Reading nanobody mutations against a DUF2487 protein

The target is a DUF2487 domain-containing protein from the bacterial family Thermoactinomycetaceae, and the sequence used may be just one domain of it.

Target sequence: MMKLCTVDDQEWQQVAPFVDTLILPVASCLMEQKQVPFQSLHRLERVAERVEQGLQGRVFLLPTIVDYGMAAELFRAVIHNTVQSLQKSGFAHLVVLTDEKHTHLGDDESLDSPVFSMITKVVSCEPTDDMWELEKHVREATESIVQNWQNSY

The binder is a 125-residue nanobody (VHH). Residues are numbered sequentially along each chain, not by an antibody scheme.

Starting nanobody: QVQLVESGGGLVQTGGSLRLSCAASGRTDSIKVMGWFRQAPGKEREFVSSILWILGLPFYANSVKGRFTISRDNAKNTVYLQMNSLKAEDTAVYYCAALTNLSKRIKDPDSYDYWGQGTQVTVSS

The two are predicted to dock like this:
Amino acid sequence: MMKLCTVDDQEWQQVAPFVDTLILPVASCLMEQKQVPFQSLHRLERVAERVEQGLQGRVFLLPTIVDYGMAAELFRAVIHNTVQSLQKSGFAHLVVLTDEKHTHLGDDESLDSPVFSMITKVVSCEPTDDMWELEKHVREATESIVQNWQNSY
Amino acid sequence: QVQLVESGGGLVQTGGSLRLSCAASGRTDSIKVMGWFRQAPGKEREFVSSILWILGLPFYANSVKGRFTISRDNAKNTVYLQMNSLKAEDTAVYYCAALTNLSKRIKDPDSYDYWGQGTQVTVSS
């Protein structure tokens, strides 16, 4: 598993030439009176981990950027500037996995280019979702990533 | 380091069905995609179907979509191709192939690192 927080330099040197795709999870964690949205955050992070495992050898999983209740314009600026910086990273593809509250991230076409592509996938979390709904999100996100790769040759 | 053995080919009438199997052995942890290609006499090898190994996500050529189904059994390191509603133009040698580098084109035979010896499928009227 290639995650930023767990990979060391030796492991990275061995795989870096083959890894060209970043996965960036973007989530909300709006806490109120100690009520914490564990289910939605955990769902998103599990989907991201499963997608990385399924595409192991080409993708690199970044830590989740979490919105704890920032003003919407500020959070959009944080994500926009993060993505702009990643355009200079040497990676060719960015996959943003996000919740329903940040669907607007898929509308920013200014971040696409012939040498850096961005796709956004929404991972919904319904209270009644079960394991097969998790698998559905994993398969849909993976299919979109592979299709994006095949179209970029 | 990866060996692929196909089985299940044969002679069948138009409209019939066949199921091909491909067993992988050796360094199978390196496999990212398993695919099926076919080659009719005098033609180039063409993509039929593939499956992303870990997640079981299938891809199909347009000519076989809806008629062929690829699946895998991770415990046996085996991929299957169920071929239904067979037509005369499906007659070919079918090859199993393994791709180890996800940066390669899945539908291009040159992307695949390991190949089986092939199994003949003949569809007669």

The site is largely helical. It takes in the target's Pro17 and Phe18, a stretch from Arg50 to Leu55, and a helical face from Val138 to Gln150, along with loop residues such as Asp20, Gln56, Arg58 and Tyr153. At the start, the nanobody's CDR2 lies against target Gln53 to Leu55 and Val138 to Val146, while CDR3 meets target Leu55, Arg58, Gln150 and Tyr153. In CDR1, Lys32 hydrogen-bonds to the backbone of target Gln56.

Every structure here, and the effect of every mutation, comes from a computer prediction and not from measurement. Each variant is built on and compared with the incumbent, the best design up to that point.

1. Q: What does Ser103→Pro do in the nanobody's CDR3? A: The variant is a far poorer predicted binder and is dropped. Ser103 makes a backbone hydrogen bond to target Tyr153, whereas with proline the model cannot place the nanobody with any confidence. Proline has no backbone NH and its ring restricts the chain, so it may disrupt the loop shape needed here.

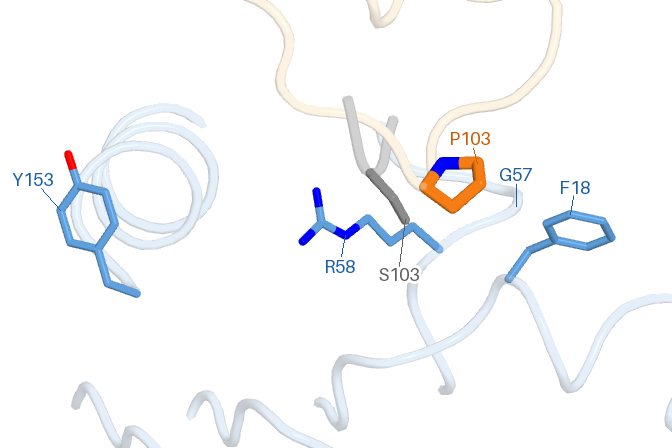
Ser103→Pro near target Phe18, Arg58 and Tyr153, with the old side chain in gray, the new one in orange and target residues in blue. Each close-up shows one of several predicted models, with close polar atoms joined by dashes; some don't hold up in repeat predictions, and the text doesn't count them.

2. Q: How does Lys104→Leu, the next position in CDR3, fare? A: It scores far below the incumbent. Lys104 also bonds to target Tyr153 through its backbone, and the variant has no reliable docked position. Leucine could in principle make the same bond, so the contacts do not explain the result. A hydrophobic side chain may change how the loop prefers to sit.

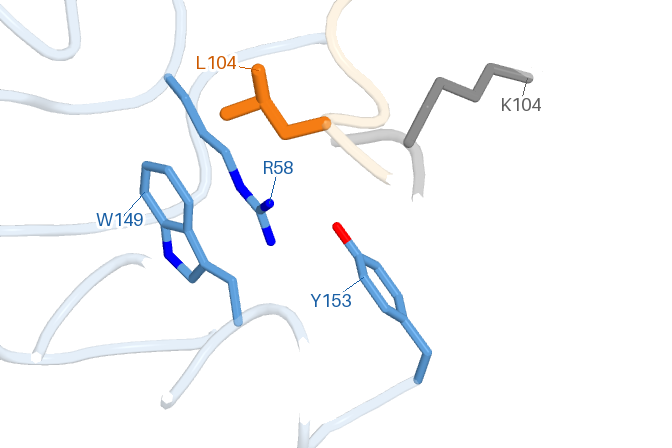
Lys104→Leu laid onto the earlier design's pose, with target Arg58, Trp149 and Tyr153.

3. Q: What follows from Ile106→Gln in CDR3? A: By the model, the variant is less likely to bind. Ile106 rests against target Gln150 and forms a backbone hydrogen bond with it. Glutamine only grazes target Val146 and Gln150, and the bond from binder Lys104 to target Tyr153 disappears too. The compact, nonpolar isoleucine may steady this stretch in a way a flexible polar chain cannot.

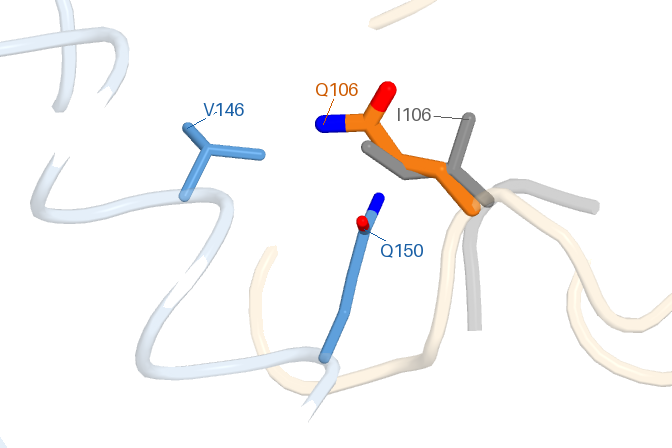
Ile106→Gln beside target Val146 and Gln150.

4. Q: Does swapping isomers, with Leu102→Ile in CDR3, matter? A: Yes, the variant scores below the incumbent. Leu102 lies against target Leu55 and Arg58 and makes a backbone hydrogen bond to Arg58. Isoleucine keeps only the packing with Arg58, and binder Leu52 also loses touch with target Leu55. Branching closer to the backbone probably fits this spot less well, even with equal hydrophobicity.

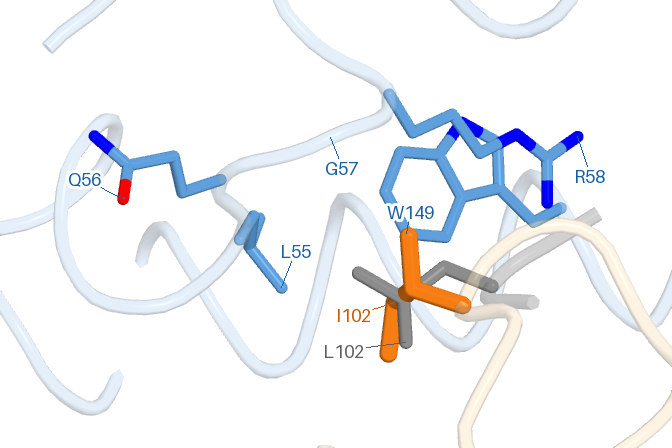
Leu102→Ile among target Leu55, Gln56, Arg58 and Trp149.

5. Q: What is the effect of Gly56→Ala in CDR2? A: Predicted binding is essentially unchanged, so the incumbent stays. Glycine only brushes target Arg139, while alanine makes a backbone hydrogen bond to it. There seems to be room for a methyl group, but an added hydrogen bond need not bring a net gain.

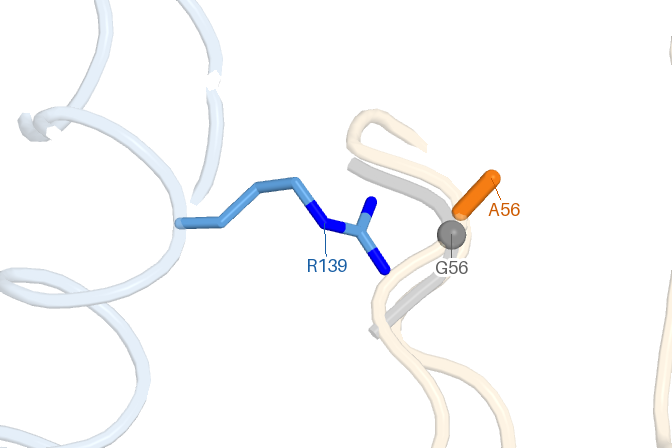
Gly56→Ala next to target Arg139.

6. Q: How does Arg105→Asn in CDR3 compare? A: This is a better predicted binder, and it becomes the incumbent. Arg105 lies against target Tyr153, and asparagine keeps that contact while adding a hydrogen bond to target Gln150. Binder Ile106 gives up its bond and packing with Gln150, and binder Lys107 moves against that residue instead. A short amide can both donate and accept hydrogen bonds, which plausibly makes it a good partner for glutamine.

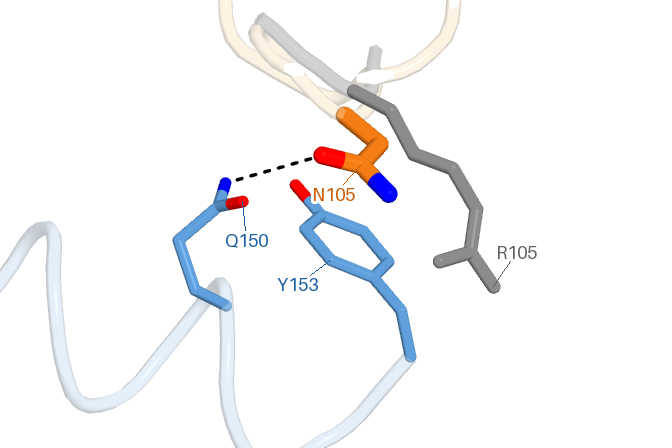
Arg105→Asn with target Gln150 and Tyr153.

7. Q: What happens with Lys104→Pro in CDR3? A: The variant is far less likely to bind, by the model. In place of Lys104 and its backbone bond to target Tyr153, there is no dependable complex to inspect. Proline may distort the backbone, but leucine also fares badly here, so the lysine side chain itself may matter, perhaps by keeping this part of the loop polar and exposed.

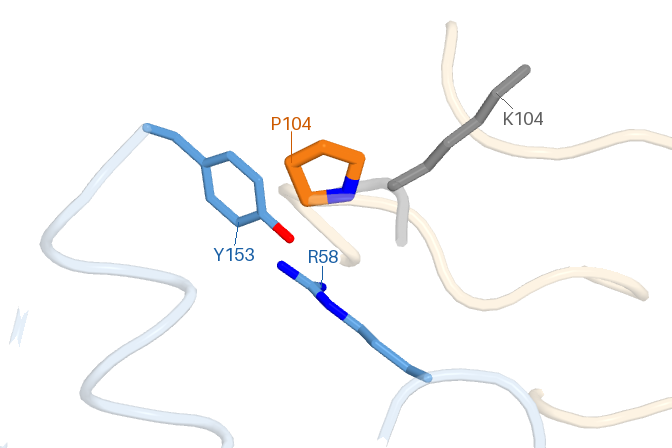
Lys104→Pro superimposed on the earlier design's pose, with target Arg58 and Tyr153.

8. Q: Where does Asn105→Thr in CDR3 stand? A: It falls far below the incumbent. Asn105 hydrogen-bonds to target Gln150 and leans on Tyr153, while threonine keeps only a glancing contact with Gln150. Binder Lys104 loses its bond to Tyr153 as well. Being small and polar is evidently not enough. Threonine branches next to the backbone and probably lacks the reach toward Tyr153 that both arginine and asparagine have.

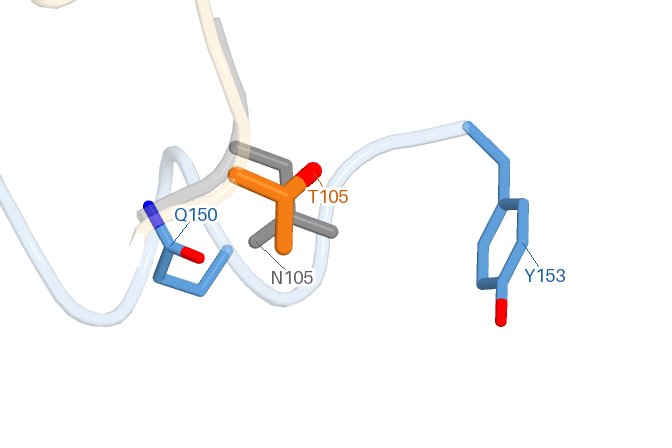
Asn105→Thr alongside target Gln150 and Tyr153.

9. Q: What does Ser103→Pro do now that the nanobody carries Asn105? A: It again gives a far poorer predicted binder. In this incumbent, Ser103 hydrogen-bonds to the backbone of target Phe18, and with proline the model finds no convincing arrangement of the two proteins. The same result in both backgrounds suggests that a rigid ring with no hydrogen-bond donor is unsuited to this position.

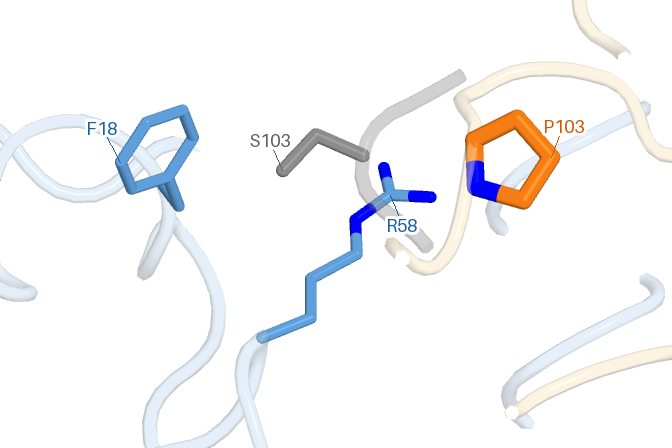
Ser103→Pro near target Phe18 and Arg58.

10. Q: How does the model rate Pro58→Asp in CDR2? A: The variant scores far below the incumbent. Pro58 only skims target Arg139, and aspartate makes no lasting contact with the target despite that nearby positive charge. Binder Leu52 also comes away from target Leu55. These small changes hardly account for so large a drop, so proline may serve mainly to hold CDR2 in shape.

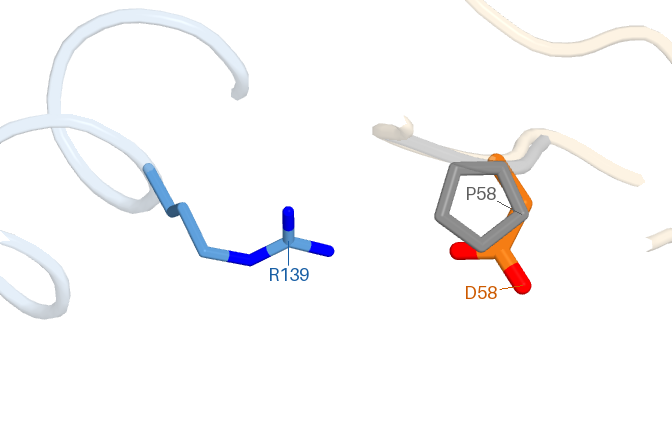
Pro58→Asp near target Arg139.

11. Q: What comes of removing a CDR2 side chain with Ile54→Gly? A: The variant scores about level with the incumbent and is not kept. Binder Ile54 sits against target Gly54, and the new glycine has no consistent contact with the target. That packing apparently contributes little, a reminder that a residue can touch the target without carrying the interface.

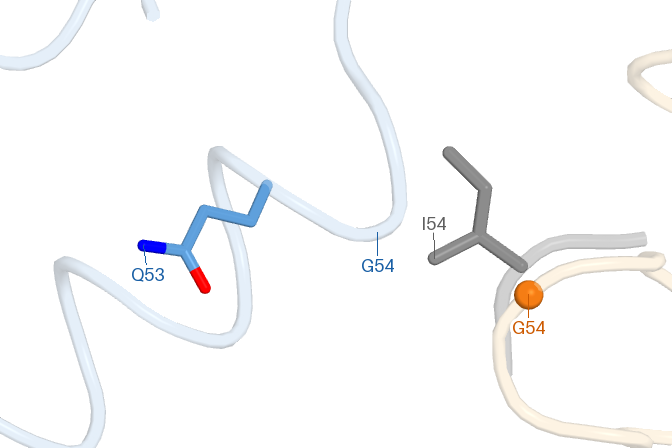
Ile54→Gly opposite target Gln53 and Gly54.

12. Q: What does Leu55→Gln do in CDR2? A: It makes a poorer predicted binder. Binder Leu55 nestles against target Gly54, Val138 and Thr142, with a backbone hydrogen bond to Arg139. Glutamine still meets Gly54 and Thr142, and it hydrogen-bonds to Thr142 and the backbone of target Arg50. However, the Val138 contact and Arg139 bond go, as does binder Leu52's contact with target Leu55. This patch seems to favor a nonpolar side chain, since the new polar bonds do not make up the difference.

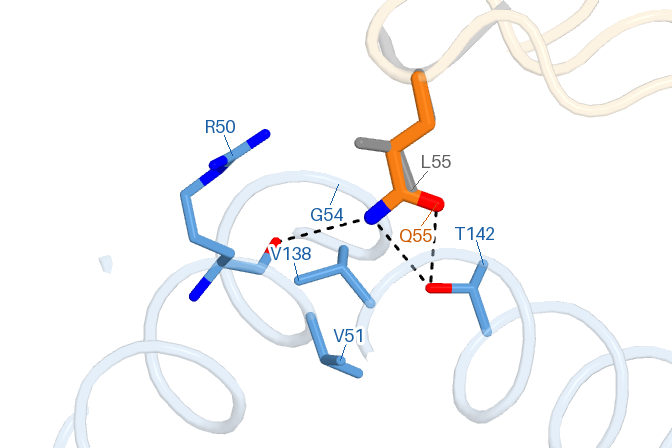
Leu55→Gln among target Arg50, Gly54, Val138 and Thr142.

13. Q: How does a negative charge in CDR2, from Ile54→Asp, affect the design? A: The variant is about as likely to bind as the incumbent, by the model, and is not adopted. Aspartate rests against target Gly54 just as isoleucine does. With nonpolar, charged and absent side chains all performing alike, this position probably lies at a forgiving edge of the interface.

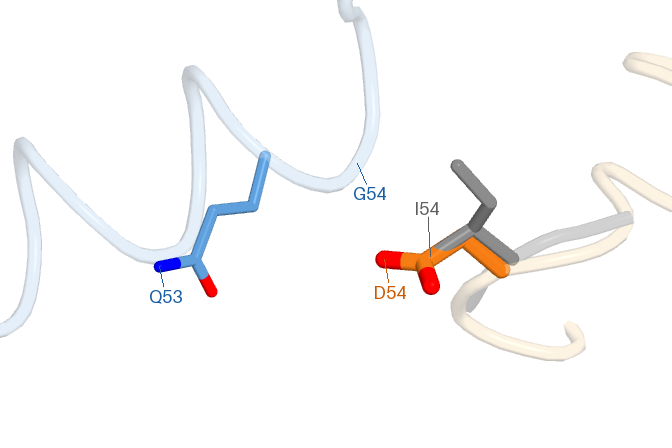
Ile54→Asp facing target Gln53 and Gly54.

14. Q: What do Leu99→Met and Asn101→Arg do together in CDR3? A: The pair scores below the incumbent. Neither residue at binder position 99 holds a contact with the target, while Arg101 lies against target Phe18, which Asn101 only brushes. Binder Asn105 gains packing with target Gln150, and binder Ile106 with Val146. Against that, binder Ser103 loses its bond to Phe18, and binder Lys104 and Asn105 lose their hold on Tyr153. The shift away from Tyr153 may be the cost, but neither mutation can be blamed alone.

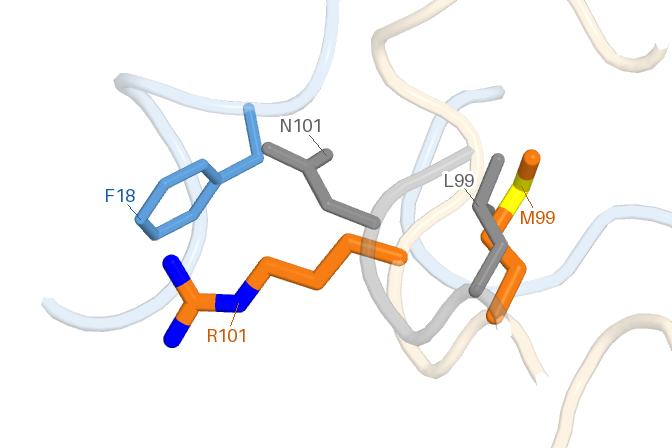
Asn101→Arg and Leu99→Met, with target Phe18.

15. Q: What is the result of Leu57→Val in CDR2? A: There is no clear change in predicted binding, and the incumbent stands. Valine meets target Arg139, Thr142 and Glu143, as leucine does, so a smaller nonpolar side chain seems sufficient. Binder Leu52 loses its contact with target Leu55, and binder Leu55 its backbone bond to Arg139. This suggests that neither is essential, and that their loss alone does not explain the earlier drops.

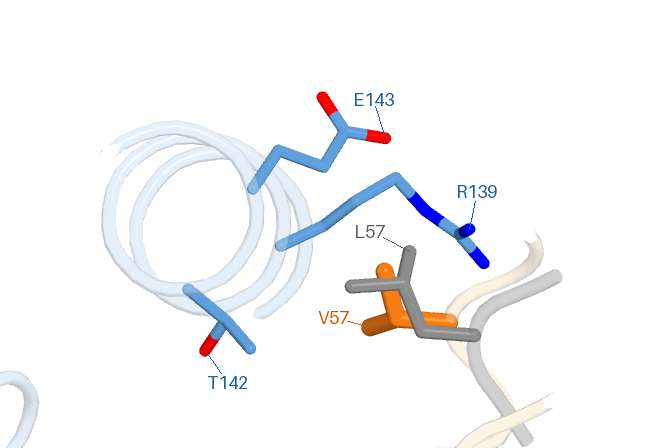
Leu57→Val against target Arg139, Thr142 and Glu143.

16. Q: How do Leu57→Ile in CDR2 and Ser103→Lys in CDR3 fare together? A: The variant is a better predicted binder and takes over as incumbent. Ile57 keeps leucine's contacts with target Arg139 and Thr142 but not Glu143, and binder Leu52 and Leu55 lose the same contacts as with valine. Where Ser103 bonds to the backbone of target Phe18, Lys103 bonds to the backbone of Pro17, lies along Phe18, Asp20 and Arg58, and makes its own backbone bond to Tyr153. A long chain with a positive tip plausibly suits the backbone carbonyls and acidic Asp20 here. Neither mutation is tested alone, however, so the gain belongs to the pair.

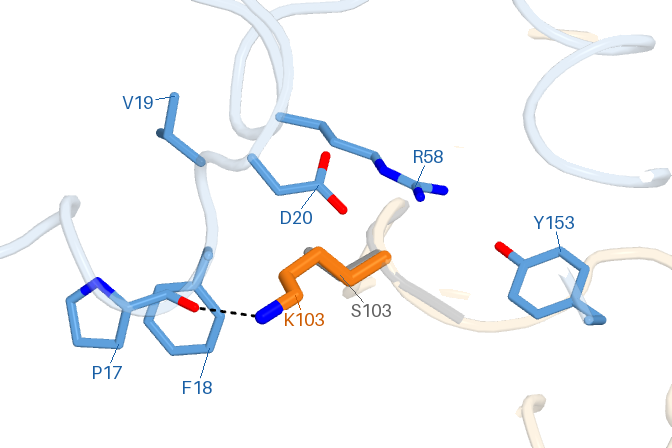
Ser103→Lys with target Pro17, Phe18, Asp20, Arg58 and Tyr153.

The best design overall carries Leu57→Ile, Ser103→Lys and Arg105→Asn. It is a far better predicted binder than the starting nanobody, though the model is only moderately confident of its interface.

Final nanobody: QVQLVESGGGLVQTGGSLRLSCAASGRTDSIKVMGWFRQAPGKEREFVSSILWILGIPFYANSVKGRFTISRDNAKNTVYLQMNSLKAEDTAVYYCAALTNLKKNIKDPDSYDYWGQGTQVTVSS

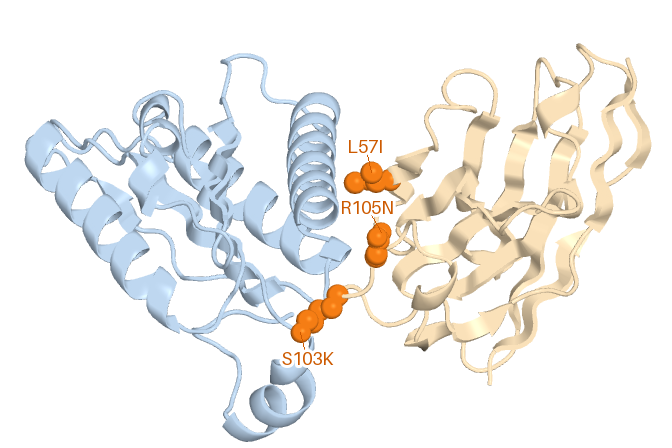
The whole final complex, with the target in pale blue, the binder in pale orange and the side chains that differ from the start as orange spheres.

For this target, the predictions favor a CDR3 that holds target Arg58, Gln150 and Tyr153 through binder positions 102 to 105. They favor leucine at 102 against target Leu55 and Arg58, lysine at 104 with its backbone bonded to Tyr153, and asparagine at 105 spanning Gln150 and Tyr153. Lysine at 103, reaching toward target Pro17, Phe18 and Asp20, is favored in company with Ile57. Isoleucine is preferred to glutamine at 106, at least in the starting design.

In CDR2, the predictions favor nonpolar leucine at binder position 55 against target Gly54 and Val138, an aliphatic side chain at 57 against Arg139 and Thr142, and proline at 58. Position 54 is permissive, and 56 accepts glycine or alanine. Binder Lys32 and Phe59 keep contact with the target but are never varied, so their importance is unknown.

The predictions argue against proline at binder positions 103 and 104, leucine at 104, side chains branched next to the backbone at 102 and 105, glutamine at 55, aspartate at 58, and Met99 combined with Arg101. Above all, they disfavor changes that loosen CDR3's hold on target Tyr153.